User: How does this 83-residue minibinder sit on its target, an HTH hxlR-type domain-containing protein from Bacillota?

Target: MKRRELSTIPCPIEYTIELLSGKWKMHVIWQVAKQGVIRFNELRRQLNGISNVMLAQTLQELEEAGVINRKQYNEVPPRVEYSLTDLGKGLLPVFHALEIWGKQCGWTYPERFPQSE

Starting design: MTREELRAEVREIRDSVDPSYAPAEQIRRMNELVEAAIERADDPAELRLFKIARNLVAGAADGNPEDLERFKEVIKSALRELA

The predicted pose of the binder on its target:
């Protein structure tokens, strides 16, 4: 199924689902949020199992969507840093709600998600 | 620069890059050429491929030569779109 152009999606929740779709989009956003500012190779190391091409593609998609900022410093070799835009930071409450929901799943997997105070 | 000149320069860089060894100046030159390709790109698919390649150059600049191997694959796809 082809990815829809985001600008044509009239429903806010459908827009958000399409924007965040794919295996790695939300993982990349969350990791960048946790680090604040991060370079490509450290980001790849934090995302165990992601290929170089998949990370490069995911970063391009998130930059195109306005979620991630890419800043290049003209050193030799060039230094590039990734961070969240203001739009991307607006997703942080969503990640917090997902975390709360995930902790509630602890009754199914108590040793993985301990129910501590 | 014309589209064919750009294609020739991108192909030259792809063919001359040693993925096991890329001195800092060569990485800087690769970044300059991919930025030029982005400025010249008219087709959205082509533009996305060059921007993916640009992120792989950023990985190589961060000390991971594996990203140059993937750069070659992405550039090969982008050159097919230029044809």
């Amino acid at each position: 199924m082809k990815r829809r152009e985001l600008s044509t999606i009239p429903c806010p929740i459908e827009y958000t689902i399409e924007l965040l779709s794919g295996k790695w989009k939300m993982h990349v956003i969350w990791q960048v949020a946790k680090q604040g500012v991060i370079r490509f190779n450290e980001l790849r190391r934090q995302l165990n199992g992601i290929s170089n091409v998949m990370l490069a593609q995911t970063l391009q998609e998130l930059e195109e969507a306005g979620v991630i900022n890419r800043k290049q410093y003209n050193e030799v070799p060039p230094r590039v840093e990734y961070s969240l835009t203001d739009l991307g930071k607006g997703l942080l409450p969503v990640f917090h709600a997902l975390e709360i929901w995930g902790k509630q799943c602890g009754w199914t997997y108590p040793e993985r998600f301990p129910q501590s105070e | 620069m014309t589209r064919e000149e750009l294609r020739a320069e991108v192909r030259e860089i792809r063919d001359s890059v040693d993925p096991s060894y890329a001195p800092a100046e060569q990485i800087r030159r690769m970044n300059e050429l991919v930025e030029a390709a982005i400025e010249r790109a008219d087709d959205p698919a082509e533009l996305r491929l060059f921007k993916i390649a640009r992120n792989l150059v950023a990985g190589a600049a961060d000390g991971n030569p594996e990203d140059l191997e993937r750069f070659k694959e992405v550039i090969k796809s982008a050159l097919r779109e230029l044809a």

Model: Its third helix lies against the target's Ala56, Gln60 and Tyr82, with salt bridges to target Arg39, Glu63 and Glu64. Its second helix meets the target's Val76 to Pro78 loop. All structures and binding effects here are computed rather than measured, and may be mistaken.

User: Binder Ala24 rests against target Val76 and Pro77. Is Ala24 to Gly expected to keep, gain or lose binding?

Model: Likely to keep it. Glycine only grazes those residues, suggesting the methyl group adds little. The starting design stays.

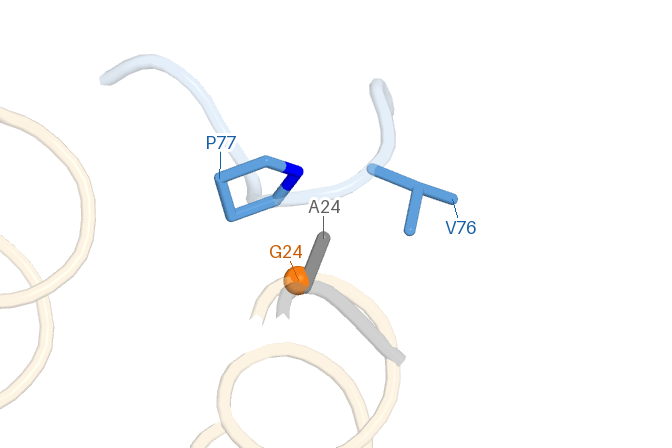
Ala24 to Gly, with the old side chain gray, the new residue orange, and target Val76 and Pro77 blue. The close-ups each come from a single predicted structure, whose polar contacts are dashed; only those that persist from model to model count as bonds in the text.

User: Binder Asn55 hydrogen-bonds to target Arg70, Tyr82 and the Ala56 backbone; binder Asn64 and Ala83 lack lasting contacts. Is a step with Asn55 to His, Asn64 to Asp and Ala83 to Pro a downgrade?

Model: No, a predicted lateral move, and not kept. Histidine bonds to target Gln60, Glu63 and Tyr82, perhaps compensating for the lost bonds.

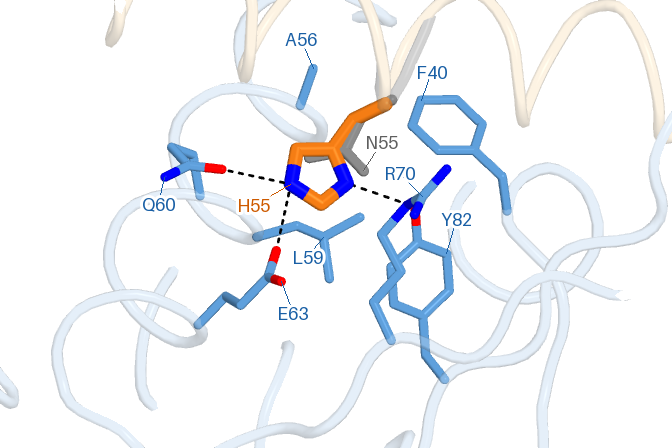
Asn55 to His among target Gln60, Glu63 and Tyr82.

User: Binder Arg28 touches target Val76. Would Arg28 to Lys, with the hydrogen-bonding Asn55 changed to Trp, loosen the grip?

Model: Yes, the predicted grip loosens greatly, so neither stays. Lysine still touches target Val76. Tryptophan trades asparagine's bonds for one to target Gln60, and may crowd binder Ile52, which loses contacts.

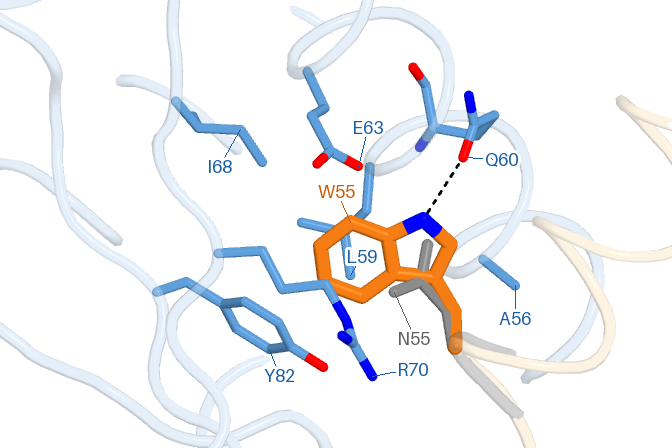
Asn55 to Trp among target Ala56, Gln60 and Tyr82.

User: Binder Glu35 grazes target Arg70 and Gln72, and binder Pro44, in helix three, has no regular partner. Which way, if any, would Glu35 to Asn and Pro44 to Arg move binding?

Model: Upward, in the prediction, making this the best design so far. Binder Asn35 only brushes target Gln72, while binder Arg44 forms a salt bridge with target Glu5. That pairing may help, though neither mutation is tested alone.

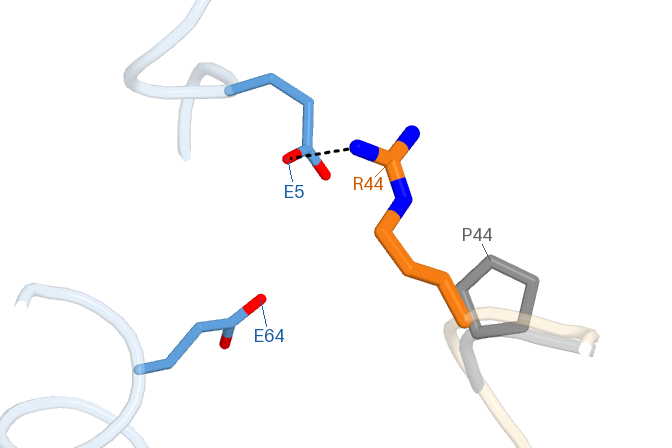
Pro44 to Arg with target Glu5 and Glu64.

User: Binder Asn31 bonds to target Gln72, binder Ile52 lies on target Ala56, Gln57 and Gln60, and binder Arg70 leans on target Val53. Should Asn31 to His, Ile52 to His and Arg70 to Asn keep, gain or lose binding?

Model: Likely to lose a great deal, so they are dropped. His31 preserves the old contacts, but His52 shifts from target Gln60 toward Val53, and Asn70 lets go of Val53. Poorer packing is a plausible cause.

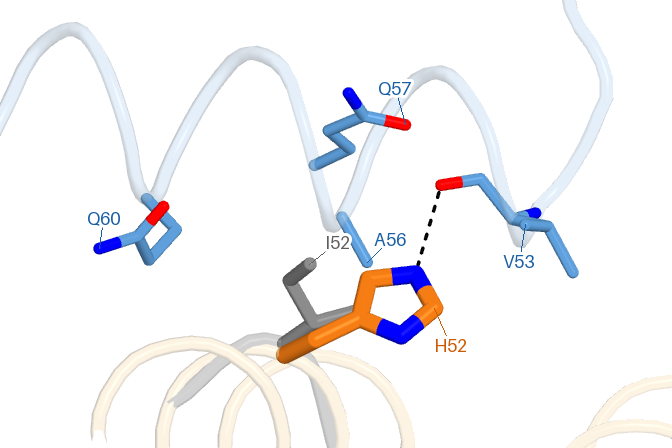
Ile52 to His beside target Val53, Ala56, Gln57 and Gln60.

User: Binder Gly59 bonds through its backbone to target Asn41, which binder Asn64 skims, and binder Asn55 holds target Ala56 and Tyr82. Do Asn55 to Phe, Gly59 to Tyr and Asn64 to Asp amount to a downgrade?

Model: Yes, a severe predicted downgrade, and none is kept. No reliable bound arrangement emerges. Phenylalanine cannot make asparagine's hydrogen bonds, and tyrosine may not fit where glycine sits.

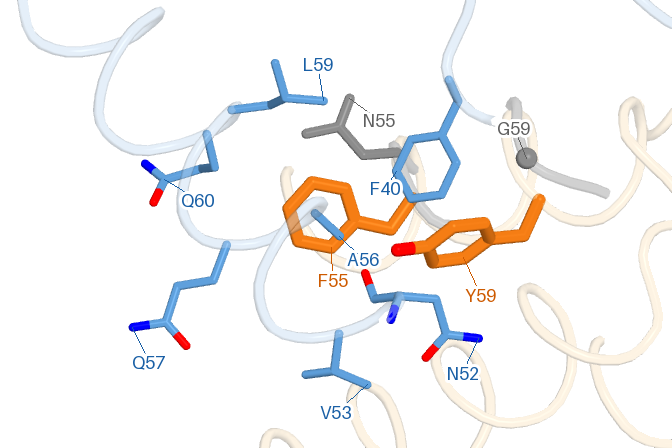
Asn55 to Phe and Gly59 to Tyr, laid onto the earlier pose near target Phe40, Asn52 and Ala56.

User: Binder Asp67, in helix four, hydrogen-bonds to target Asn52. Would Asp67 to Leu lose grip?

Model: No, the modelled grip tightens, giving the best design so far. Leucine nestles against target Phe40 as well as Asn52. Covering that aromatic ring probably outweighs the lost hydrogen bond.

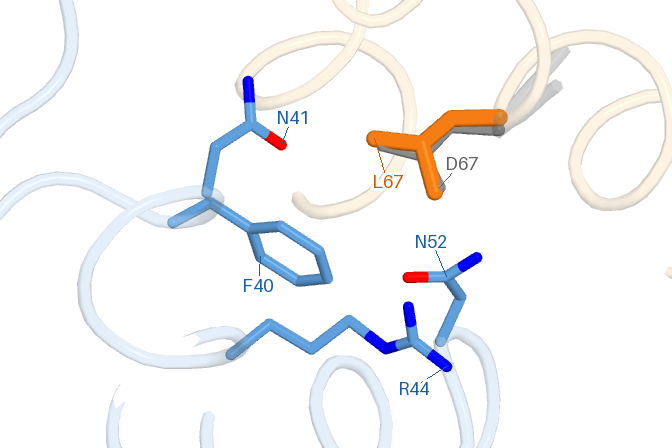
Asp67 to Leu beside target Phe40 and Asn52.

User: Binder Ala24 and Arg28 touch target Val76, and binder Gly59 bonds to target Asn41. Where would Ala24 to Lys, Arg28 to Ile and Gly59 to Lys move binding?

Model: Sharply downward, as computed, so they are discarded. The complex has no dependable structure. Lysine may be too large for position 59, though the other mutations could contribute.

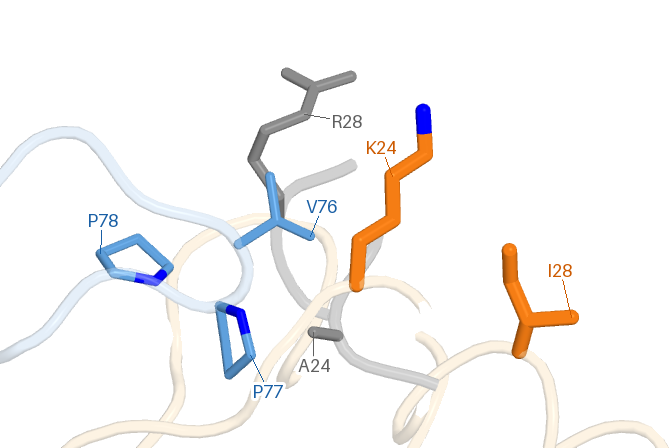
Ala24 to Lys and Arg28 to Ile by target Val76, Pro77 and Pro78.

User: Binder Glu66, in helix four, just reaches target Asn52. Is Glu66 to Asp expected to keep, gain or lose binding?

Model: Likely to lose binding, so glutamate stays. The shorter aspartate has no lasting contact, and binder Arg54 loses its salt bridge to target Glu63. The faint local contact hardly explains the loss by itself.

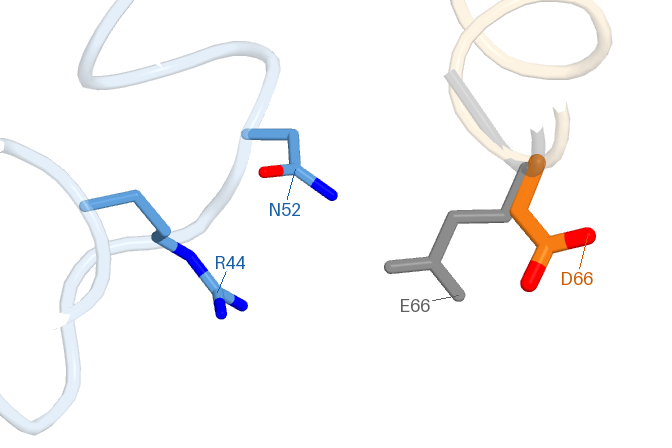
Glu66 to Asp near target Arg44 and Asn52.

User: Binder Arg28 meets target Val76, binder Asn55 bonds to target Ala56, Arg70 and Tyr82, and binder Glu66 skims target Asn52. Would Arg28 to Met, Asn55 to Phe and Glu66 to Lys be a downgrade?

Model: Yes, a large one in the prediction, and nothing carries forward. The binder's placement becomes uncertain, possibly because phenylalanine leaves asparagine's polar partners unsatisfied.

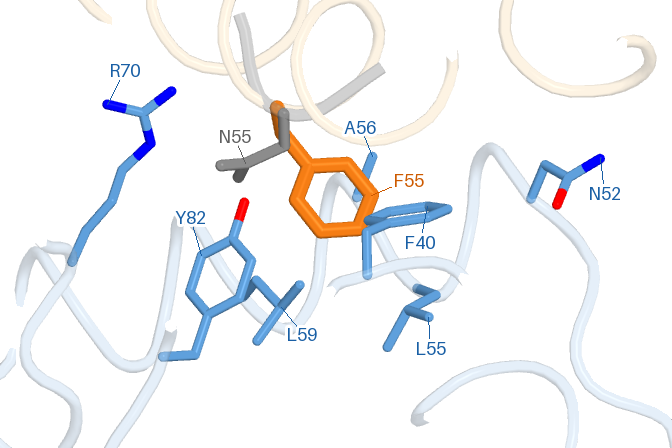
Asn55 to Phe, laid onto the earlier pose among target Phe40, Ala56, Arg70 and Tyr82.

User: Binder Asn55 and Leu67 both touch target Phe40, with binder Glu66 beside target Asn52. Would Asn55 to His, Glu66 to Asp and Leu67 to Asp loosen the grip?

Model: Yes, the expected grip is far looser, so all three are set aside. Histidine bonds much as it does in the earlier step, but neither aspartate holds the target. Each aspartate is unfavorable in a separate comparison, making them the likelier causes.

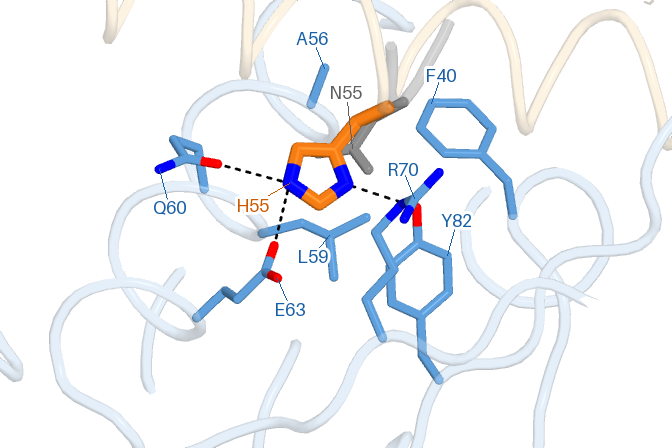
Asn55 to His with target Phe40, Gln60, Glu63 and Tyr82.

User: Binder Leu47 has no regular partner, binder Lys51 rests on target Gln60, and binder Arg70 on target Val53. In what direction, if any, would Leu47 to Arg, Lys51 to Met and Arg70 to Asp move binding?

Model: Upward, as modelled, and this becomes the best design so far. Arg47 stays clear of the target, Met51 keeps target Gln60, and Asp70 keeps target Val53 while adding a hydrogen bond to Asn52. That bond may help, but the three effects cannot be separated.

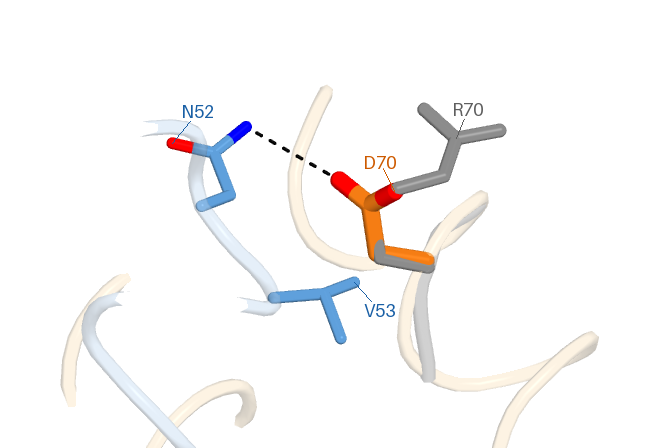
Binder Arg70 to Asp beside target Asn52 and Val53.

User: Binder Gly59 bonds to target Asn41, binder Ala61 sits on target Pro77 and Pro78, and binder Glu66 now lacks a partner. Should Gly59 to Met, Ala61 to Tyr and Glu66 to Ser keep, gain or lose binding?

Model: Likely to lose heavily, so none stays. Met59 retains the backbone bond and reaches target Phe40 and Asn52, but binder Asn55 loses Phe40, and Tyr61 loses target Pro78. The added bulk probably disturbs a close fit.

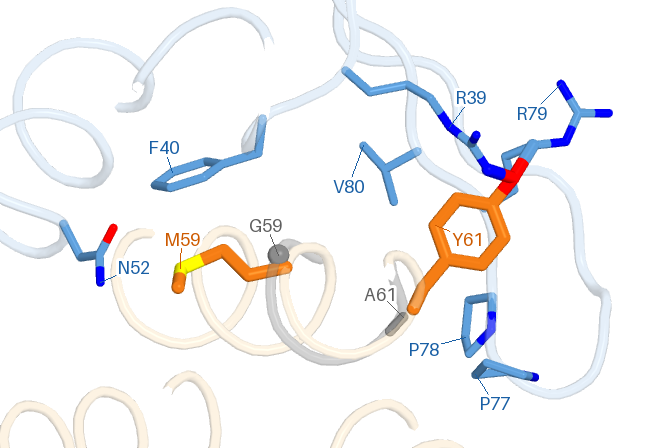
Ala61 to Tyr and Gly59 to Met among target Phe40, Asn52, Pro77 and Pro78.

User: Binder Asp62 pairs with target Arg39 and, like binder Gly59, bonds to target Asn41. Is Gly59 to Gln with Asp62 to Ser a downgrade?

Model: Yes, a steep predicted downgrade, and it is dropped. No trustworthy complex results. Serine cannot supply the salt bridge, and glutamine may crowd the interface.

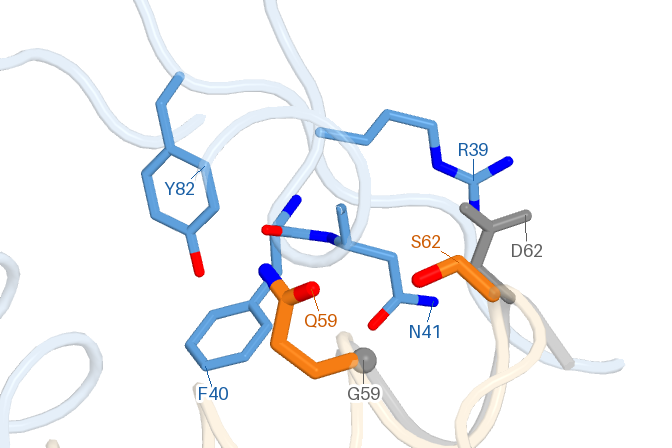
Asp62 to Ser and Gly59 to Gln, laid onto the earlier pose by target Arg39, Phe40 and Asn41.

User: Binder Leu56 lies against target Asn52 and Ala56, and binder Arg28 against target Val76. Would Arg28 to Ile with Leu56 to Tyr lose grip?

Model: Yes, the computed grip weakens greatly, so neither is kept. Ile28 still meets target Val76, but Tyr56 loses target Asn52, and contacts slip in helices two and four. The larger ring may shift the binder.

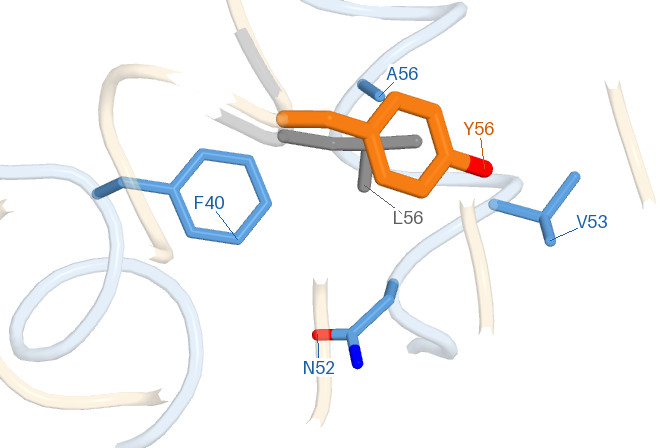
Leu56 to Tyr among target Phe40, Asn52, Val53 and Ala56.

User: Binder Arg54 forms a salt bridge with target Glu63 but also lies against the positively charged target Arg70. Which way, if any, would Arg54 to Gln move binding?

Model: Predicted binding stays put, and arginine remains. Glutamine touches target Arg70 and bonds to it through the backbone. Relief from repulsion may offset the lost salt bridge.

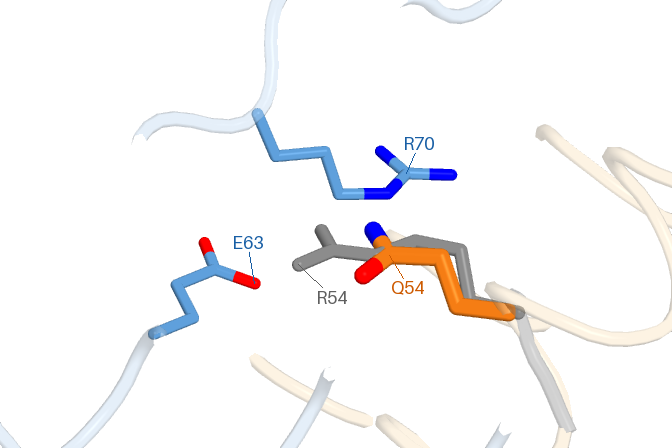
Arg54 to Gln with target Glu63 and Arg70.

User: Which design is best overall?

Model: The one carrying Glu35 to Asn, Pro44 to Arg, Leu47 to Arg, Lys51 to Met, Asp67 to Leu and Arg70 to Asp. It is predicted to bind far better than the start, with a confidently modelled interface in which binder Arg44 now pairs with target Glu64.

Final design: MTREELRAEVREIRDSVDPSYAPAEQIRRMNELVNAAIERADDRAERRLFMIARNLVAGAADGNPELLEDFKEVIKSALRELA

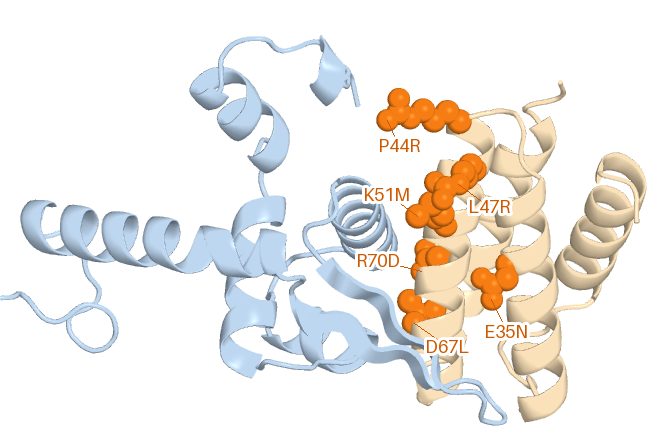
The final complex, target pale blue and binder pale orange, with changed side chains as orange spheres.

User: What does this target want from a binder?

Model: The predictions favor a closely fitting third helix. Binder Asn55 supplies hydrogen bonds to target Ala56, Arg70 and Tyr82, with histidine apparently tolerated. Aliphatic binder Ile52 and Leu56 flank target Ala56, binder Gly59 and Ala61 stay small, and acidic binder Asp62 meets target Arg39.

Around that core, they favor hydrophobic leucine at binder 67 against target Phe40, and glutamate over aspartate at binder 66. Binder Arg44 near target glutamates and binder Asp70 beside target Asn52 also look useful, though their support comes from combined mutations.

They argue against phenylalanine or tryptophan at binder 55, larger residues at 59, and rings at 52, 56 or 61, although each of those is seen only alongside other mutations.